The target is the CS1 type fimbrial major subunit from Gammaproteobacteria.

Target sequence: MPTEAFYVQPIGGDNWISTPQKLAYNPYTKKLDKLSKQMEAKSTIGSITGYLTNPAVMASGSDNIALSVKLGGVALSTTSTEVIKADDAKTGKLLELEVIPADAPVNGYAPGSYQGVVSMIFESEAP

Starting antibody Fv, with each chain numbered sequentially: VH: EVKLEESGGGLVQPGGSMKLSCAASGFNFSRRQMDWVRQSPEKGLEWVAEIETKMEKGAIHYAESVKGRFTVSRDDSKSSVYLQMNSLRAEDTGIYYCSGVLFYYWGQGTLVTVSA VL: QVVLTQSPGIMSASPGEKVTITCSASSSSSDLYWFQQKPGTSPKLWIYSTSTRASGVPARFRGSGSGTSYSLTISRMEAEDAATYYCQQSKSGLRTFGGGTKLEIK

In silico complex, binder last:
Amino acid sequence: MPTEAFYVQPIGGDNWISTPQKLAYNPYTKKLDKLSKQMEAKSTIGSITGYLTNPAVMASGSDNIALSVKLGGVALSTTSTEVIKADDAKTGKLLELEVIPADAPVNGYAPGSYQGVVSMIFESEAP
Amino acid sequence: EVKLEESGGGLVQPGGSMKLSCAASGFNFSRRQMDWVRQSPEKGLEWVAEIETKMEKGAIHYAESVKGRFTVSRDDSKSSVYLQMNSLRAEDTGIYYCSGVLFYYWGQGTLVTVSA
Amino acid sequence: QVVLTQSPGIMSASPGEKVTITCSASSSSSDLYWFQQKPGTSPKLWIYSTSTRASGVPARFRGSGSGTSYSLTISRMEAEDAATYYCQQSKSGLRTFGGGTKLEIK
């Protein structure tokens, strides 16, 4: 019986995925840095699709900073989107995970301690 | 910290055999495909073989130049991958690297010299 | 099998100069890797997925291309960039490397 393989995972150990990540503030550019992590994905089943379980945001009270989430350059949303075509998924692929904070509004970011969770689901199905 | 260490290289006569080992640490070895790549001054980098995980039934692919002569294997309990090389030819001379996680990590290499 | 042809085979560049190295594929590819190698060391993954820099790779390096034509560009050459660069692709579980481009500092 052929064995199916399907995974989306960090390239090394997986310690960072279970720990809080900080997006550093650069006072010279007045911007938050993005999070950039290296991922490995493979599927012998079919293409790989992904979606967010909730819109990605960081919040401090009523103040929000929207987060754009991309995997391999593909923007993820609450709607399922193809990230890797079946032919590429079959051989495996390295991908960059990016979590990109929205730019500050005209008056800058409101002061505060911003926190949020990015929850992603990945699926693979035969065509 | 990820480490890959090759061993087992040396001098061998044409027609001879040699077995290379690669010991891995710092990542979940059993969930990762491993590859062998060799390098010579004349041909540069040349992919040799891959061995997939047990989840993928340990599927194995070889470069055409080594098919039938080389055999790759893995021992997940020792976090090790091996390359058995038989019927060696002068053109098999080179530095042999093991590589993991789709070529993200490389060992330091082990030299194989096939010379009469 | 896919043949990757790199050009030039050898080149020199002065500090600050823009450098472009090309890799032509004999058939279409969608996922090209670049490796940097300095003498006496192992290759290092430099660019993957055609344009994504591996961890620690300076922003002056840019990968681009599609189909059968790919390039690696250094916006401003630095002495530490002198190395040999290899492209690689995968098709049907078989991988091939280009012949390499040796980049020297003037």

However plausible they look, all structures and binding effects described here are computed, not measured.

What does heavy R31L do to the starting design? Predicted binding is essentially unchanged. In CDR-H1, the arginine only grazes target Y7 and Q9, and the leucine grazes Y7 alone. Heavy F27 gains contact with target G12, while heavy R32 loses its hold on target Q9 and the P10 backbone, and heavy Y104 leaves target Q38. The arginine at heavy 31 seems to contribute little, and the starting sequence remains the working design.

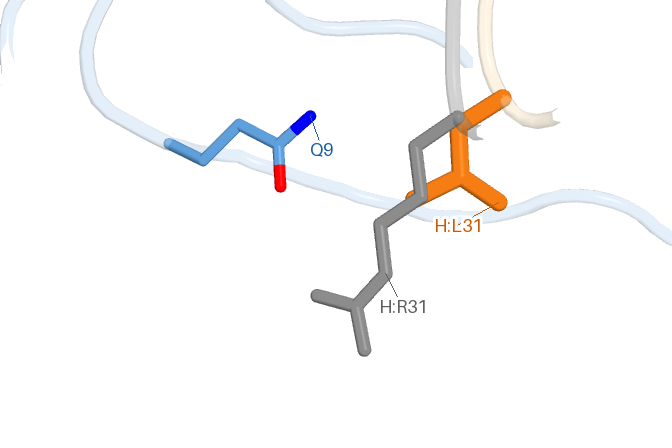
Heavy R31L is shown near target Q9, with the old side chain in gray, the new one in orange and target residues in blue. Dashes in these pictures mark polar contacts in a single prediction; some don't hold up in repeat predictions, and the text doesn't count them.

How does a variant with heavy E52F/Y104R and light Y48I compare? It comes out behind in the prediction. Phenylalanine at heavy 52 in CDR-H2 cannot keep glutamate's salt bridge to target K42. In CDR-H3, heavy Y104 lies against target I11, Q38 and L94, whereas arginine retains only I11. Isoleucine at light 48, a framework position, still meets target L94 and L95 but loses the tyrosine's contact and hydrogen bond with Q38. Heavy R32 also lets go of target Q9 and P10. Every edit gives something up, so none can be singled out, and all are dropped.

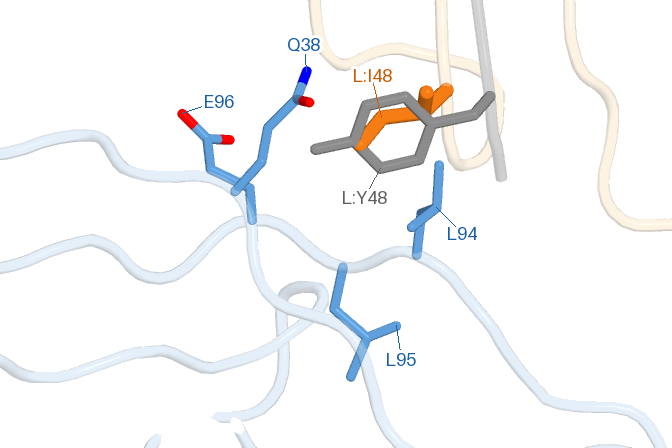
Light Y48I is shown with target Q38, L94, L95 and E96.

What happens with heavy R31L/Q33N/V101I? This variant is predicted to improve binding and becomes the working design. Heavy L31 now makes a backbone hydrogen bond to target Y7. Heavy N33, like the glutamine before it, only brushes target K42 and T91. In CDR-H3, heavy V101 rests on target I11, while isoleucine lightly touches I11, G12, E40 and L94. Heavy Y105 gains contact with I11, although heavy R32 loses target Q9 and P10, and heavy E56 loses target A5. Since R31L alone is neutral, the benefit probably needs at least one of the other edits, but the contacts do not say which.

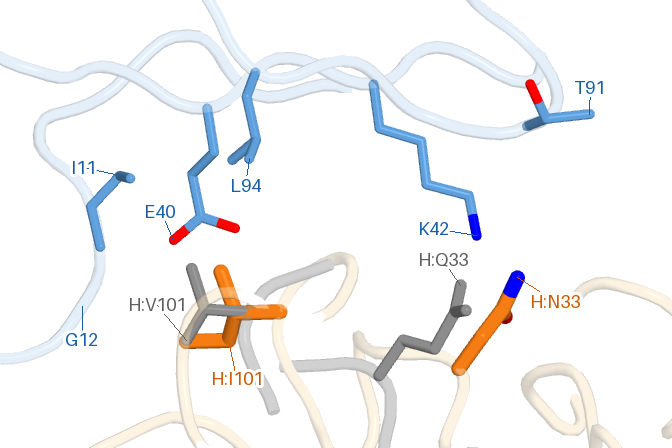
Heavy V101I and Q33N are shown with target I11, G12, E40, K42, T91 and L94.

Where does heavy R32Y/E56D with light S49P land? It falls behind the working design in the prediction and is set aside. Tyrosine at heavy 32 hydrogen-bonds to target Q9 and E40 but gives up arginine's salt bridge to E40. The shorter acid at heavy 56 keeps a salt bridge to target K42 while losing T44. Proline at light 49 in CDR-L2 loses serine's faint contact with target K93 and L94, and light D31 ends up near target D88, another negative charge. The lost charge pair and the new repulsion are both plausible costs.

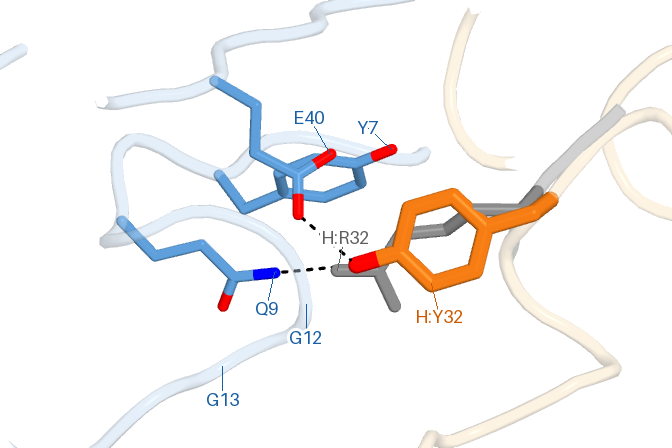
Heavy R32Y is shown with target Y7, Q9, G12, G13 and E40.

What is the effect of heavy T53D alone? The edit is predicted to improve binding, and it joins the working design. Threonine at this CDR-H2 position hardly reaches target K42, whereas aspartate forms a salt bridge with it. Heavy Y104 also gains contact with target L94, while heavy E56 loses target T44. Placing a negative charge beside the lysine is the likeliest source of the gain.

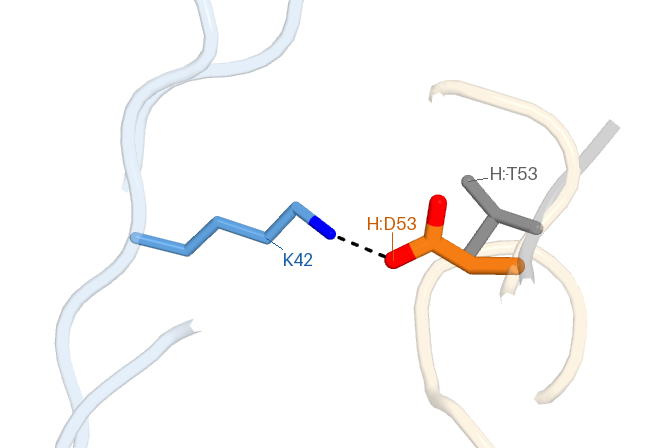
Heavy T53D is shown with target K42.

How does the neighboring edit heavy E52Y fare? It is predicted to impair binding and is not kept. In the current working design, heavy E52 no longer holds a lasting contact with the target, and the tyrosine makes none either. The contacts do not explain the setback.

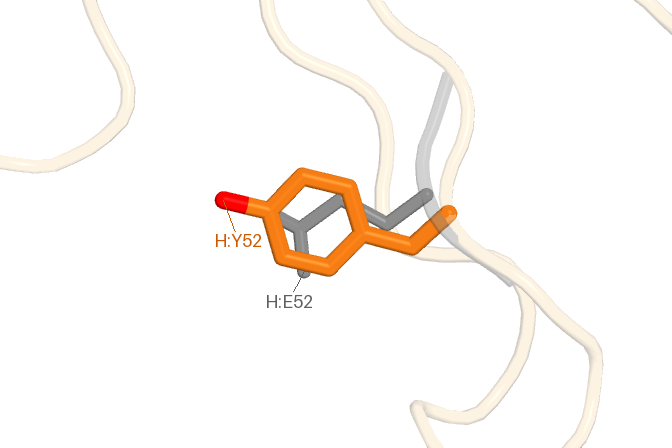
Heavy E52Y is shown, with no target residue close enough to be drawn.

What about heavy M55A, also in CDR-H2? The prediction puts it level with the working design, which stays as it is. Methionine lies against target A5 and T44, while alanine only skims T3, A5 and T44. Losing the long side chain at no clear cost suggests that its packing is dispensable.

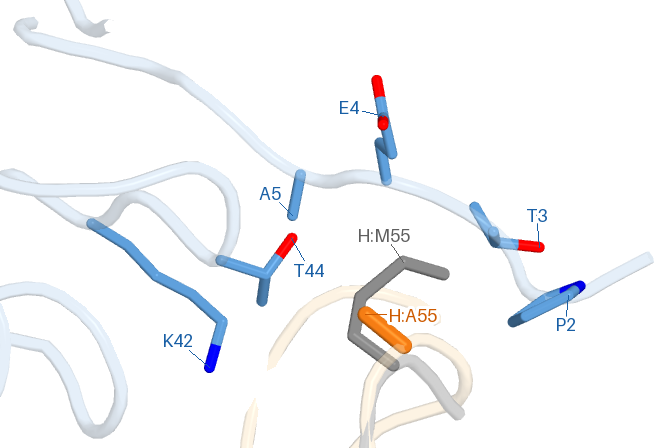
Heavy M55A is shown with target P2, T3, E4, A5, K42 and T44.

What if these edits are combined with another, as heavy E52Y/M55A/E56N? The variant comes out ahead in the prediction, and all three edits are carried forward. Heavy Y52 now rests on target T91, and heavy A55 fits against target T3, E4, A5 and T44. Where heavy E56 only grazes target K42, T44 and K90, asparagine lies against K90 and hydrogen-bonds to its backbone. CDR-H1 gains hydrogen bonds too, from the heavy L31 backbone to target K42, and from heavy N33 to K42 and the T91 backbone.

One reading is that smaller residues at heavy 55 and 56 let the loop settle closer, bringing the tyrosine into use. E56N is never tested alone, so the credit belongs to the combination, even though E52Y by itself is unfavorable and M55A neutral.

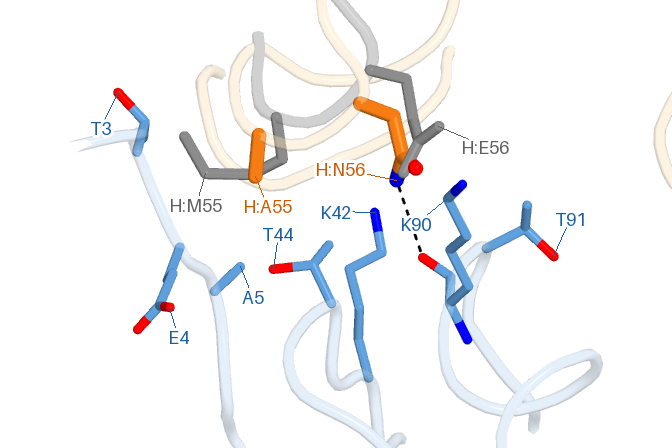
Heavy M55A and E56N are shown with target T3, E4, A5, K42, T44, K90 and T91.

How does heavy K54R/K57G with light T52I perform? Predicted binding holds about steady, and the edits are not adopted. In CDR-H2, arginine at heavy 54 trades lysine's slight touch on target T3 for contact with M1. Heavy 57 has no lasting target contact as either lysine or glycine. In CDR-L2, isoleucine at light 52 sits against target E96 just as threonine does, which suggests that the hydroxyl is not needed.

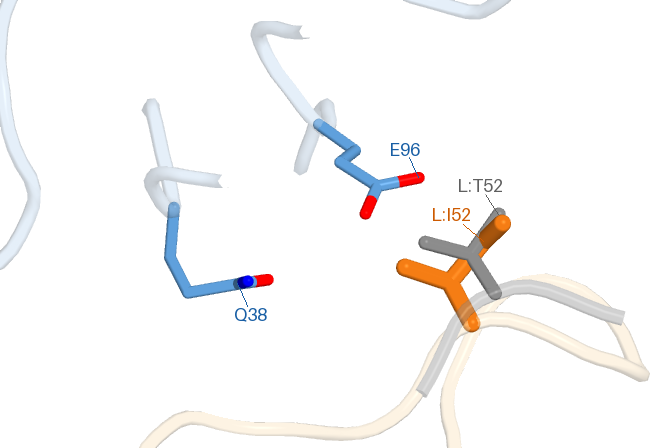
Light T52I is shown with target Q38 and E96.

What does heavy K54R do by itself? It ties with the working design in the prediction and is left out. Arginine again reaches target M1, while light S92 loses contact with target T91. The edit preserves the charge, and touching the end of the target chain, often a mobile region, may be worth little.

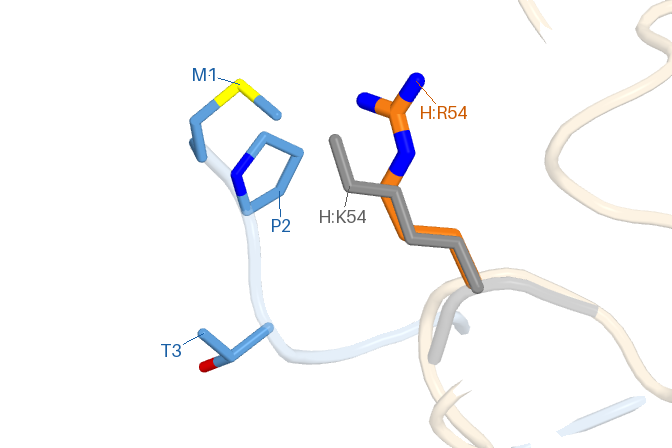
Heavy K54R is shown with target M1, P2 and T3.

And heavy N28T/K54R with light T52I? Again there is no clear change in predicted binding, so the working design stands. Heavy 28 in CDR-H1 stays clear of the target with either side chain. Heavy R54 this time leans on target T3, and light I52 keeps the contact with target E96. The arginine's shifting partner is consistent with a loose, peripheral interaction.

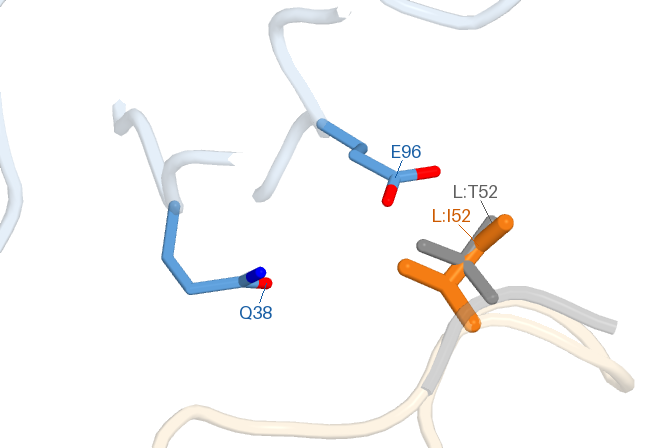
Light T52I is shown with target Q38 and E96.

What follows from light R53L in CDR-L2? The edit is about neutral in the prediction and is not retained. Arginine and leucine both make only glancing contact with target Q38, so this position appears too marginal for its charge to matter much.

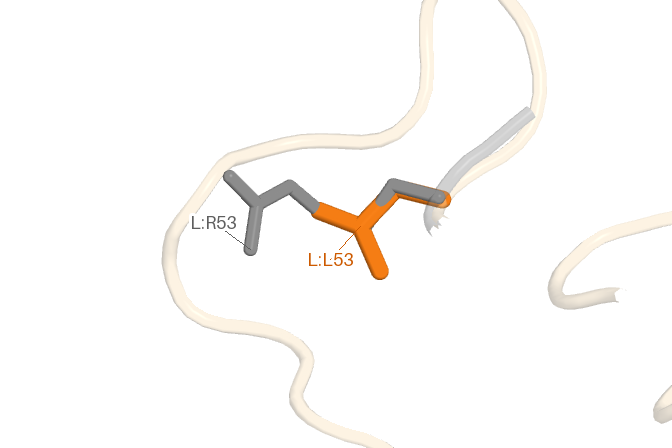
Light R53L is shown, with no target residue close enough to be drawn.

How does heavy R32I/D53E/A55W measure up? It is predicted to impair binding and is discarded. Heavy R32 lies against target Y7, hydrogen-bonds to it and forms a salt bridge with E40. Isoleucine can make neither polar interaction and only skims that surface. Glutamate at heavy 53 keeps the salt bridge to target K42 but loses aspartate's close packing against it. Tryptophan at heavy 55 retains alanine's contacts and adds target P2, including a backbone hydrogen bond. Those additions evidently do not compensate. Losing the arginine is a likely cause, though the variant does not isolate it.

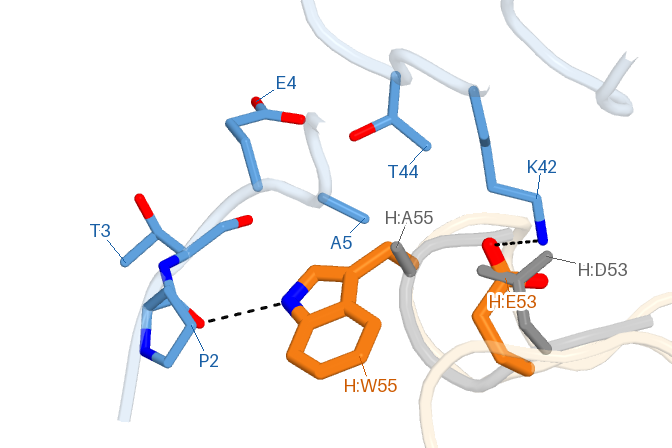
Heavy A55W and D53E are shown with target P2, T3, E4, A5, K42 and T44.

What comes of heavy I101E/L102I with light T52N? This variant comes out far behind in the prediction and is rejected. Glutamate at heavy 101 presses against target E40, putting two negative charges together. Heavy L102 spans target G92, K93 and L94, but isoleucine, which branches closer to the backbone, keeps only G92. Asparagine at light 52 retains just a trace of the contact with target E96. Elsewhere, heavy V2 loses target G12, heavy Y105 loses I11, and light Y33 loses L94. Repulsion and poorer hydrophobic fit may together unseat CDR-H3, though their shares cannot be separated.

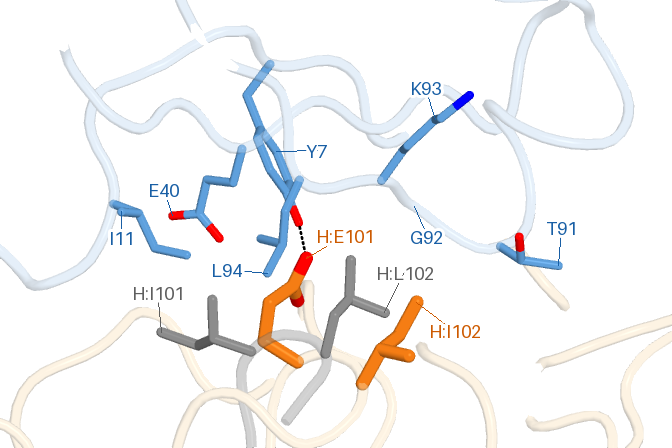
Heavy L102I and I101E are shown with target Y7, I11, E40, T91, G92, K93 and L94.

The best design overall carries heavy R31L/Q33N/E52Y/T53D/M55A/E56N/V101I and an unchanged light chain. It comes out far ahead of the start in the prediction, with a confidently modelled interface.

Its sequence is: VH: EVKLEESGGGLVQPGGSMKLSCAASGFNFSLRNMDWVRQSPEKGLEWVAEIYDKANKGAIHYAESVKGRFTVSRDDSKSSVYLQMNSLRAEDTGIYYCSGILFYYWGQGTLVTVSA VL: QVVLTQSPGIMSASPGEKVTITCSASSSSSDLYWFQQKPGTSPKLWIYSTSTRASGVPARFRGSGSGTSYSLTISRMEAEDAATYYCQQSKSGLRTFGGGTKLEIK

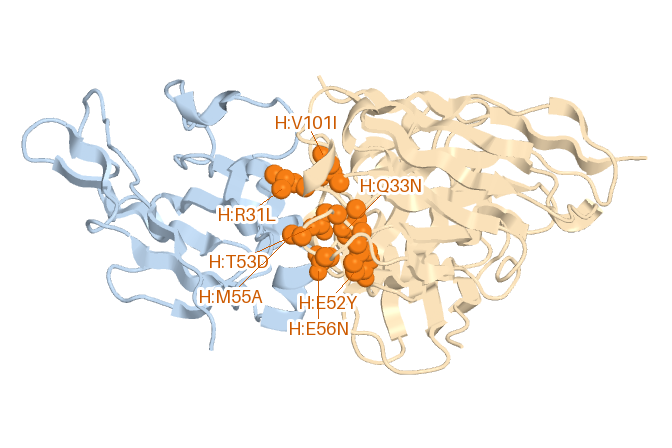
The whole final complex is shown with the target in pale blue, the binder in pale orange and the side chains that differ from the start as orange spheres.

Against this target, the predictions favor complementary charges at the neighboring strand residues E40 and K42, with arginine at heavy 32 facing E40 and aspartate at heavy 53 facing K42. The aspartate is the only gain traced to a single edit. Around target K90 and T91, they favor heavy Y52 and N56 together with a small heavy A55, while heavy N33 supplies hydrogen bonds to target K42 and the T91 backbone.

The patch around target I11, Q38, L94 and L95 appears to suit hydrophobic and aromatic side chains: leucine at heavy 102 and tyrosines at heavy 104 and 105 and light 33 and 48, the last also hydrogen-bonding to Q38. Heavy 28, 54 and 57 and light 53 tolerate the edits tried, as light 52 does isoleucine, with no predicted gain.

Although the evidence comes mostly from combined edits, the predictions argue against an acid at heavy 101 beside target E40, removing the charge at heavy 32, replacing heavy L102, heavy Y104 or light Y48, and introducing heavy Y52 without the accompanying changes in its loop.